# Side-chain swaps in a minibinder for acylphosphatase

The target is acylphosphatase from *Anaeromyxobacter* sp.

Target sequence: MAELARAHILVSGEVQGVSFRAAAVDEARRLGVRGWVRNVADGRVEAEAEGERAKVEALVRWCGRGPPAARVADVQVSWGAYGGDLGPFSVRH

Starting binder sequence: PVSEDEARRALERLRALAPGGEVTMRREGAAWSYEVGEFEYLLQEAAPGSDYPTVTTVRPRPR

Here is the predicted structure of the unmutated complex.
């Protein structure tokens, strides 16, 4: 059985102004992962994601590189229980 | 500290993400580090007061 999971994700580096959020939406939808992504005031990109554990892990790995213009320093992931309450993956403000 | 049992379960999950690739695991004090493909992972206890028991930091490996 596929394990369901939820992750809180923080991406650090040169990650704003490089189409990170749009690319993350495309990747999450390809993976079948629900949630949201946003820019935060400290310069990081924040996301919350849920779905099959392996797919959420794949999204996290993708965040480690991001789109071509991004320069990711690190990704911090905190794993929690699946909620089932996130909508289709989209940009949030 | 993160137990060896927790660290080995994390290793198993990371191997599944990189089938056929080499995965290394090393104890780093109270934490565990892994090299998996083009990434490094660091599994450590979350800070006091966190809602989560652990946090994972993922970094691209140097090119």
């Amino acid at each position: 059985m596929a394990e369901l999971a939820r992750a809180h994700i923080l991406v650090s580096g040169e990650v704003q102004g490089v189409s990170f959020r749009a690319a993350a939406v495309d990747e999450a939808r390809r993976l079948g992962v629900r949630g949201w992504v946003r820019n935060v005031a400290d310069g990081r990109v924040e996301a919350e994601a849920e779905g099959e554990r392996a797919k959420v892990e794949a999204l996290v790995r993708w965040c480690g590189r991001g789109p071509p213009a991004a320069r990711v320093a690190d990704v911090q992931v905190s794993w929690g229980a699946y909620g089932g309450d996130l909508g289709p993956f989209s940009v949030r403000h | 500290p993160v137990s060896e049992d927790e660290a080995r379960r994390a290793l198993e999950r990371l191997r599944a993400l990189a089938p056929g690739g080499e995965v290394t695991m090393r104890r780093e004090g109270a934490a565990w580090s892994y090299e998996v493909g083009e990434f490094e992972y660091l599994l450590q206890e979350a800070a006091p007061g966190s809602d989560y028991p652990t946090v994972t930091t993922v970094r691209p490996r140097p090119r």

All structures and outcomes here are computed rather than measured, with each predicted complex assessed at its interface.

## 1. Leu17→Met

Leu17, in the binder's first helix, rests against the target's Glu57. With methionine here, predicted affinity is lower, so leucine stays. The variant cannot be placed reliably on the target, but a flexible, unbranched side chain may fit this spot less well than leucine.

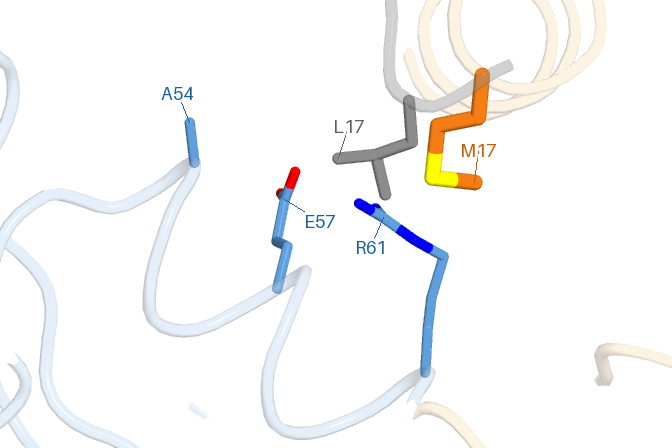
Leu17→Met near target Ala54, Glu57 and Arg61, with the old side chain in gray, the new one in orange and target residues in blue. Each close-up shows one of several predicted models, with close polar atoms joined by dashes; the description keeps to bonds found in a majority of the models.

## 2. Asp51→Pro

Asp51 lies in a binder loop and has no consistent contact with the target. The proline variant is predicted to bind more tightly and becomes the best design so far. Pro51 makes no lasting contact either, so direct interactions do not explain the gain. Proline restricts the backbone and may steady the loop carrying binder Tyr52, which does touch the target.

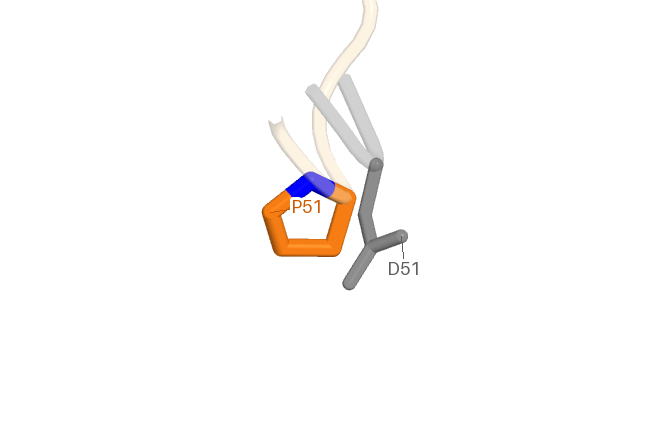
Asp51→Pro, with no target residue near enough to be drawn.

## 3. Leu17→Val

In the best design so far, binder Leu17 touches target Ala54, Glu57 and Arg61. Swapping it for valine makes the modelled interaction much weaker, and no dependable binding position emerges. Valine is hydrophobic but shorter, so this result and the methionine one suggest that both reach and shape matter.

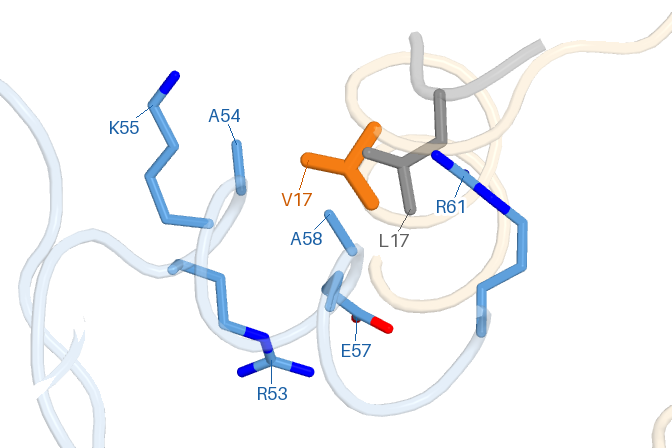
Leu17→Val, overlaid on the earlier design's pose, with target residues including Ala54, Glu57, Ala58 and Arg61.

## 4. Arg13→Tyr

Arg13, in the binder's first helix, forms a salt bridge with target Glu3 and lies against target Arg53 despite their like charges. The tyrosine variant is expected to be a much weaker binder. Its placement is uncertain, but losing the positive charge that pairs with Glu3 is a plausible cause.

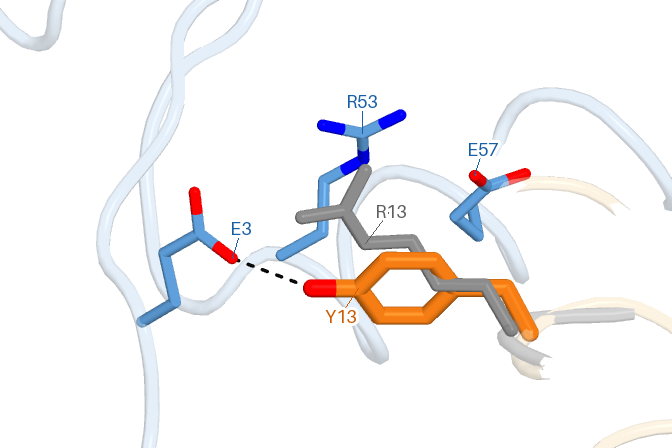
Arg13→Tyr beside target Glu3, Arg53 and Glu57.

## 5. Glu38→Tyr

The binder's loop residue Glu38 leans on target Arg65 and forms a salt bridge with it. Tyrosine lowers predicted affinity. The ring still touches Arg65, but the salt bridge is gone, and binder Leu17 loses contact with target Ala54. Packing alone probably does not make up for the charge pair.

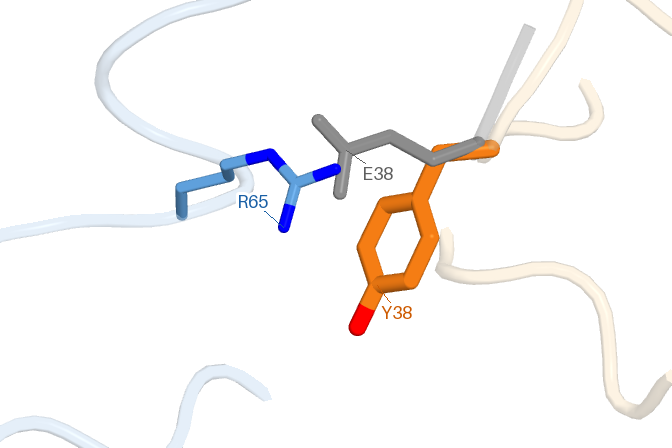
Glu38→Tyr next to target Arg65.

## 6. Thr56→Val

Thr56, in the binder's fourth strand, sits against target Val77, and their backbones are hydrogen-bonded. With valine, the design is predicted to bind far more weakly, and its position on the target is unresolved. Valine has nearly the same shape as threonine, with a methyl in place of the hydroxyl, which suggests that the hydroxyl matters.

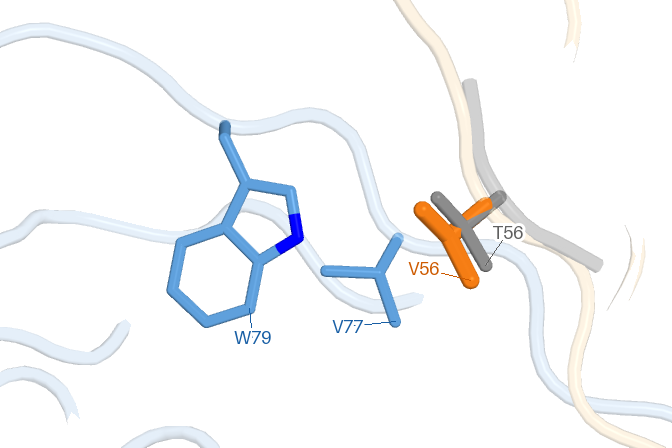
Thr56→Val with target Val77 and Trp79.

## 7. Val58→Tyr

Further along that strand, binder Val58 makes a backbone hydrogen bond with target Val75. Predicted affinity falls sharply with tyrosine. There is no trustworthy arrangement to inspect, but a bulky ring may keep the binder and target strands from pairing closely.

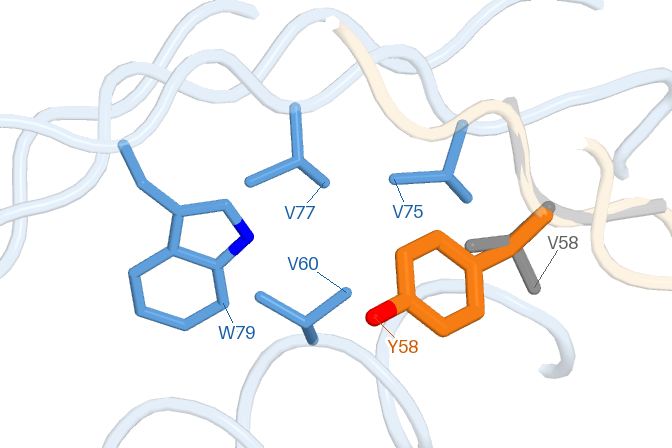
Val58→Tyr among target Val60, Val75, Val77 and Trp79.

## 8. Gly21→Glu and Pro53→Glu

Gly21, in a binder loop, has no regular partner on the target, while Pro53, in the fourth strand, only grazes target Trp79. With glutamate at both positions, the modelled interaction gets stronger. This variant, which retains Pro51, is now the best design so far.

Binder Glu21 just brushes target Arg61, while binder Glu53 and Thr54 both form backbone hydrogen bonds with target Trp79. The binder's Arg13 gains a salt bridge to target Glu57, and its Leu17 exchanges target Ala54 for Ala58. Packing is lost between binder Glu38 and target Arg65, and between binder Tyr52 and target Gly80.

Proline has no backbone NH to donate, so replacing it may let the strand pairing extend. Because the swaps come together, neither can be given the credit alone.

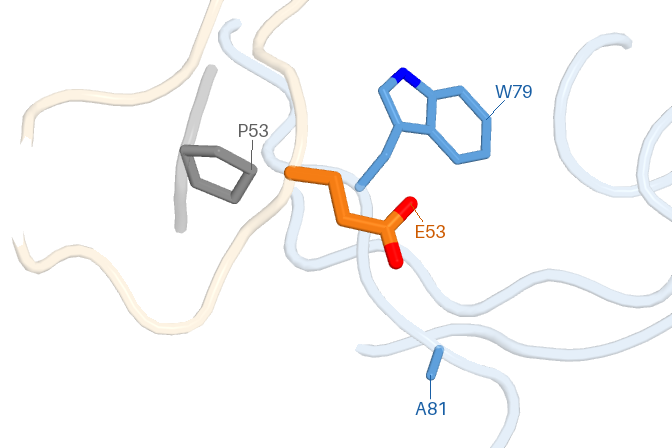
Pro53→Glu near target Trp79 and Ala81.

## 9. Thr56→Phe and Val58→Phe

Binder Thr56 now hydrogen-bonds to target Trp79 as well as to the Val77 backbone, and binder Val58 both touches and pairs with target Val75. Phenylalanine at both sites is expected to give a far weaker binder, and the complex has no well-defined arrangement. Crowding of the paired strands or loss of the threonine hydroxyl could be responsible, though their effects cannot be separated.

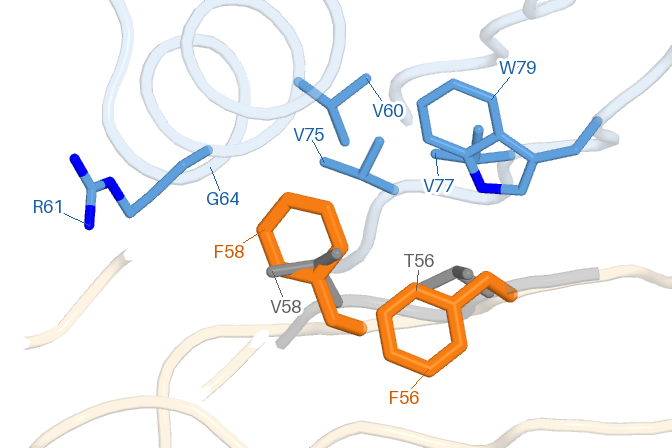
Thr56→Phe and Val58→Phe with target residues including Val60, Val75, Val77 and Trp79.

## 10. Arg13→Glu

In the best design so far, binder Arg13 forms salt bridges with target Glu3 and Glu57 while lying against Arg53. Reversing its charge leaves predicted affinity much lower and the binding position in doubt. Glutamate might complement Arg53, but repulsion from the target's glutamates probably outweighs that. As with tyrosine, the positive charge is lost.

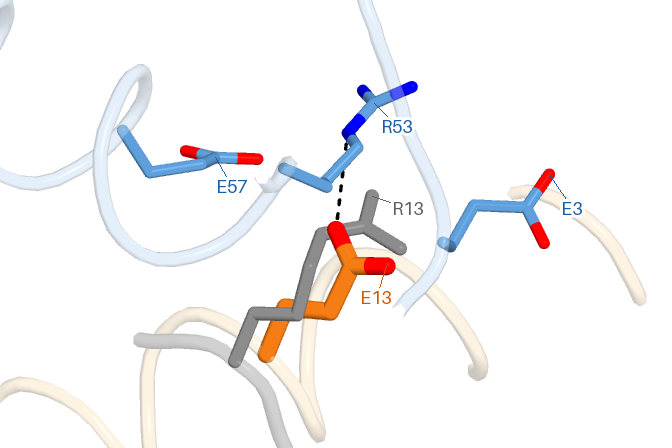
Arg13→Glu beside target Glu3, Arg53 and Glu57.

## 11. Tyr52→Asn and Arg59→Pro

The binder's loop residue Tyr52 covers target His8, Ser78 and Trp79, and its fourth-strand Arg59 rests on target Asp74. This variant is predicted to bind much more weakly and has no reliable placement. Asparagine lacks the broad ring, and proline may distort the strand, so either swap or both could be at fault.

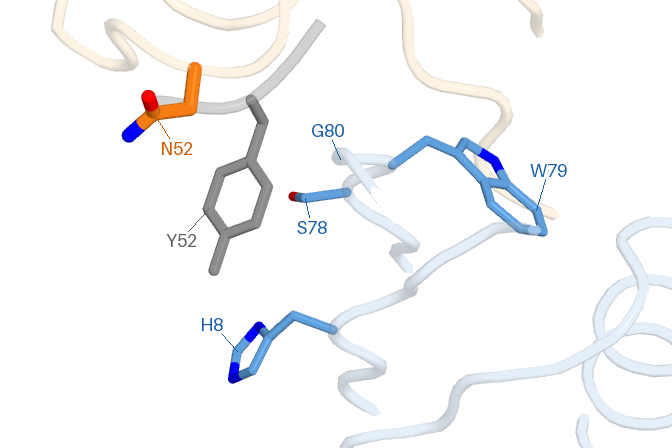
Tyr52→Asn, overlaid on the earlier design's pose, with target His8, Ser78, Trp79 and Gly80.

## 12. Tyr52→Leu

Here the only residue changed is binder Tyr52, whose partners are target His8, Ser78 and Trp79. The modelled interaction gets much weaker. Leucine keeps the contact with Ser78 but loses His8 and Trp79, suggesting that a smaller, branched hydrophobic group cannot stand in for a flat ring.

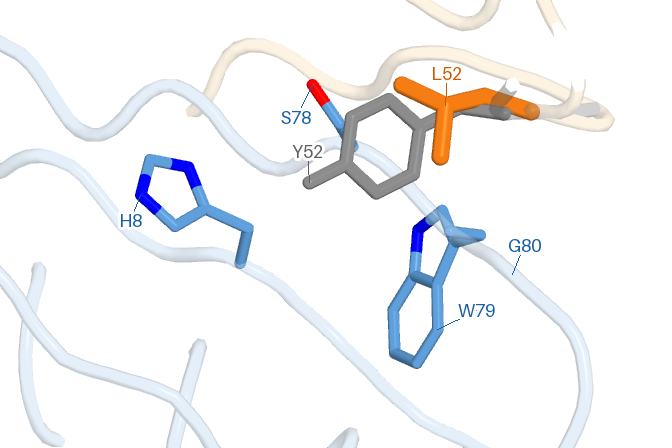
Tyr52→Leu with target His8, Ser78, Trp79 and Gly80.

## 13. Tyr52→Phe

This swap removes just the hydroxyl from binder Tyr52, which lies on that same target patch. Predicted affinity is essentially unchanged, and tyrosine is retained. Phenylalanine still reaches target His8, Ser78 and Trp79, so the aromatic ring appears to do most of the work.

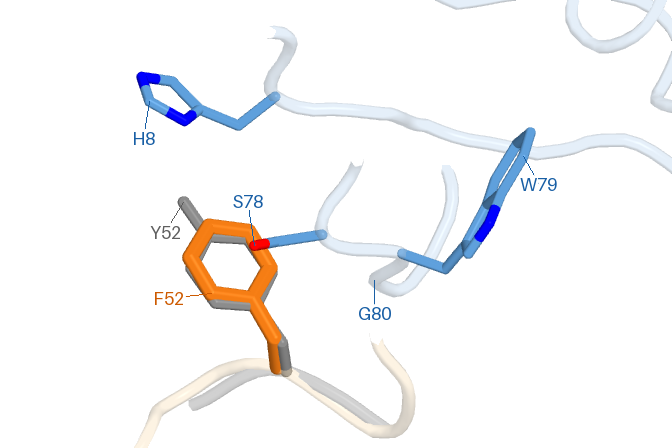
Tyr52→Phe with target His8, Ser78, Trp79 and Gly80.

## 14. Glu53→Val

Binder Glu53 pairs with target Trp79 through a backbone hydrogen bond. The valine variant is expected to be a much weaker binder, and how it would sit on the target is unclear. The contacts do not explain this, since valine could in principle make the same backbone bond.

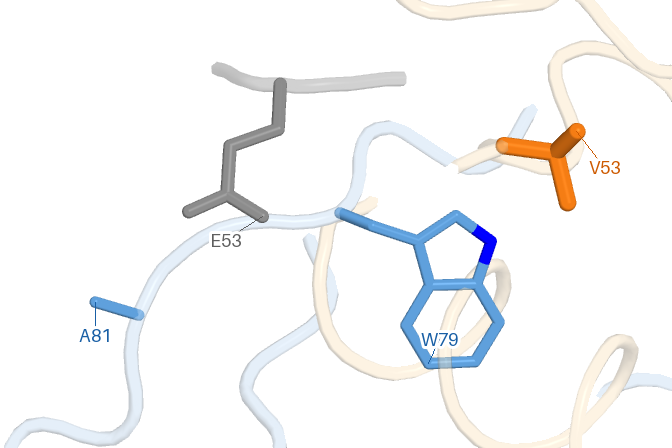
Glu53→Val, overlaid on the earlier design's pose, near target Trp79 and Ala81.

## 15. Val55→Gln and Thr56→Tyr

In the binder's fourth strand, Val55 nestles against target Gln76 and Ser78, and its neighbour Thr56 hydrogen-bonds with target Val77 and Trp79. Together, the swaps make predicted affinity far lower, with no settled binding position. This fits a need for threonine's small size and hydroxyl at position 56, although the glutamine may also contribute.

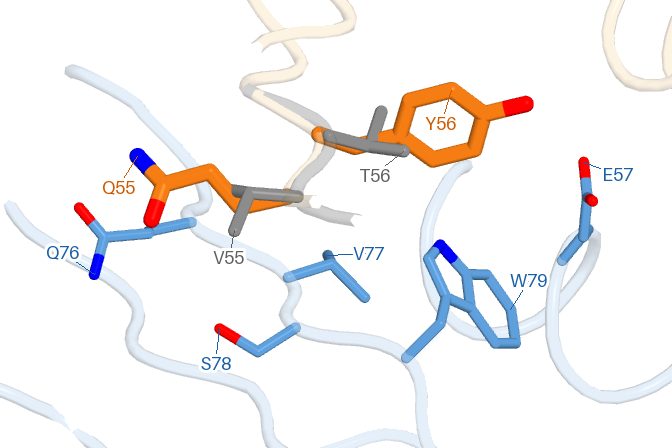
Val55→Gln and Thr56→Tyr with target Glu57, Gln76, Val77, Ser78 and Trp79.

## 16. Ala18→Tyr

Ala18, in the loop after the binder's first helix, makes only glancing contact with target Arg61. The tyrosine variant is predicted to bind much more tightly, and the swap is kept.

Tyr18 lies against Arg61, which also gains a hydrogen bond from the backbone of binder Leu17. Binder Arg13 now touches target Glu57 without a salt bridge, and binder Phe39 loses contact with target Arg61 and Arg65. An aromatic ring offers arginine a broad surface that alanine cannot, which probably outweighs these losses.

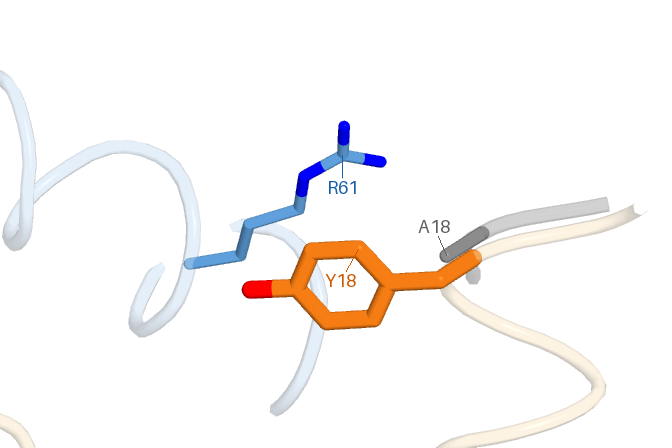
Ala18→Tyr next to target Arg61.

## What the target wants from a binder

The best design overall is variant 16, which carries Ala18→Tyr, Gly21→Glu, Asp51→Pro and Pro53→Glu. Its predicted affinity is far higher than that of the starting design, and its interface is modelled with confidence.

Final binder sequence: PVSEDEARRALERLRALYPGEEVTMRREGAAWSYEVGEFEYLLQEAAPGSPYETVTTVRPRPR

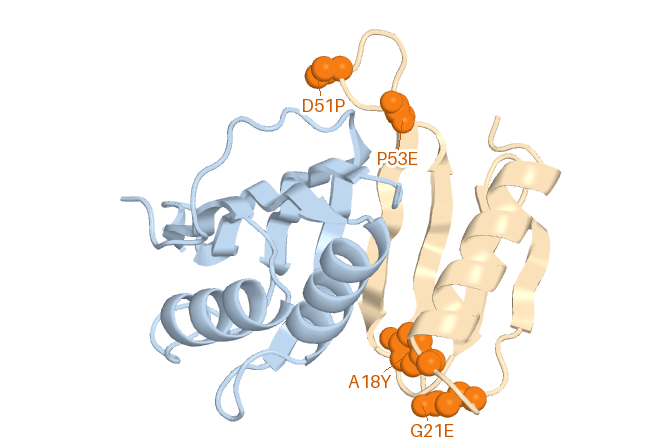
The final complex, with the target in pale blue, the binder in pale orange and side chains that differ from the start as orange spheres.

The predictions favor a binder strand that pairs with the target's backbone at Val75, Val77 and Trp79, here through binder Val58, Thr56, Thr54 and Glu53. Side chains matter along this strand too: glutamate is preferred to valine at 53, threonine to valine at 56, and compact valine to tyrosine at 58. Every variant with an aromatic ring at 56 or 58 has much lower predicted affinity. Binder Val55 and Arg59 add side-chain contacts, the latter a salt bridge to target Asp74, though neither is tested alone. In the preceding binder loop, the models favor proline at 51 and tyrosine or phenylalanine at 52.

Against the target's helix, the predictions favor positively charged arginine at binder position 13 to pair with target Glu3, leucine at 17, and tyrosine at 18 to cover target Arg61. They disfavor removing or reversing the charge at 13, exchanging Leu17 for methionine or valine, and replacing the binder's acidic Glu38 with tyrosine.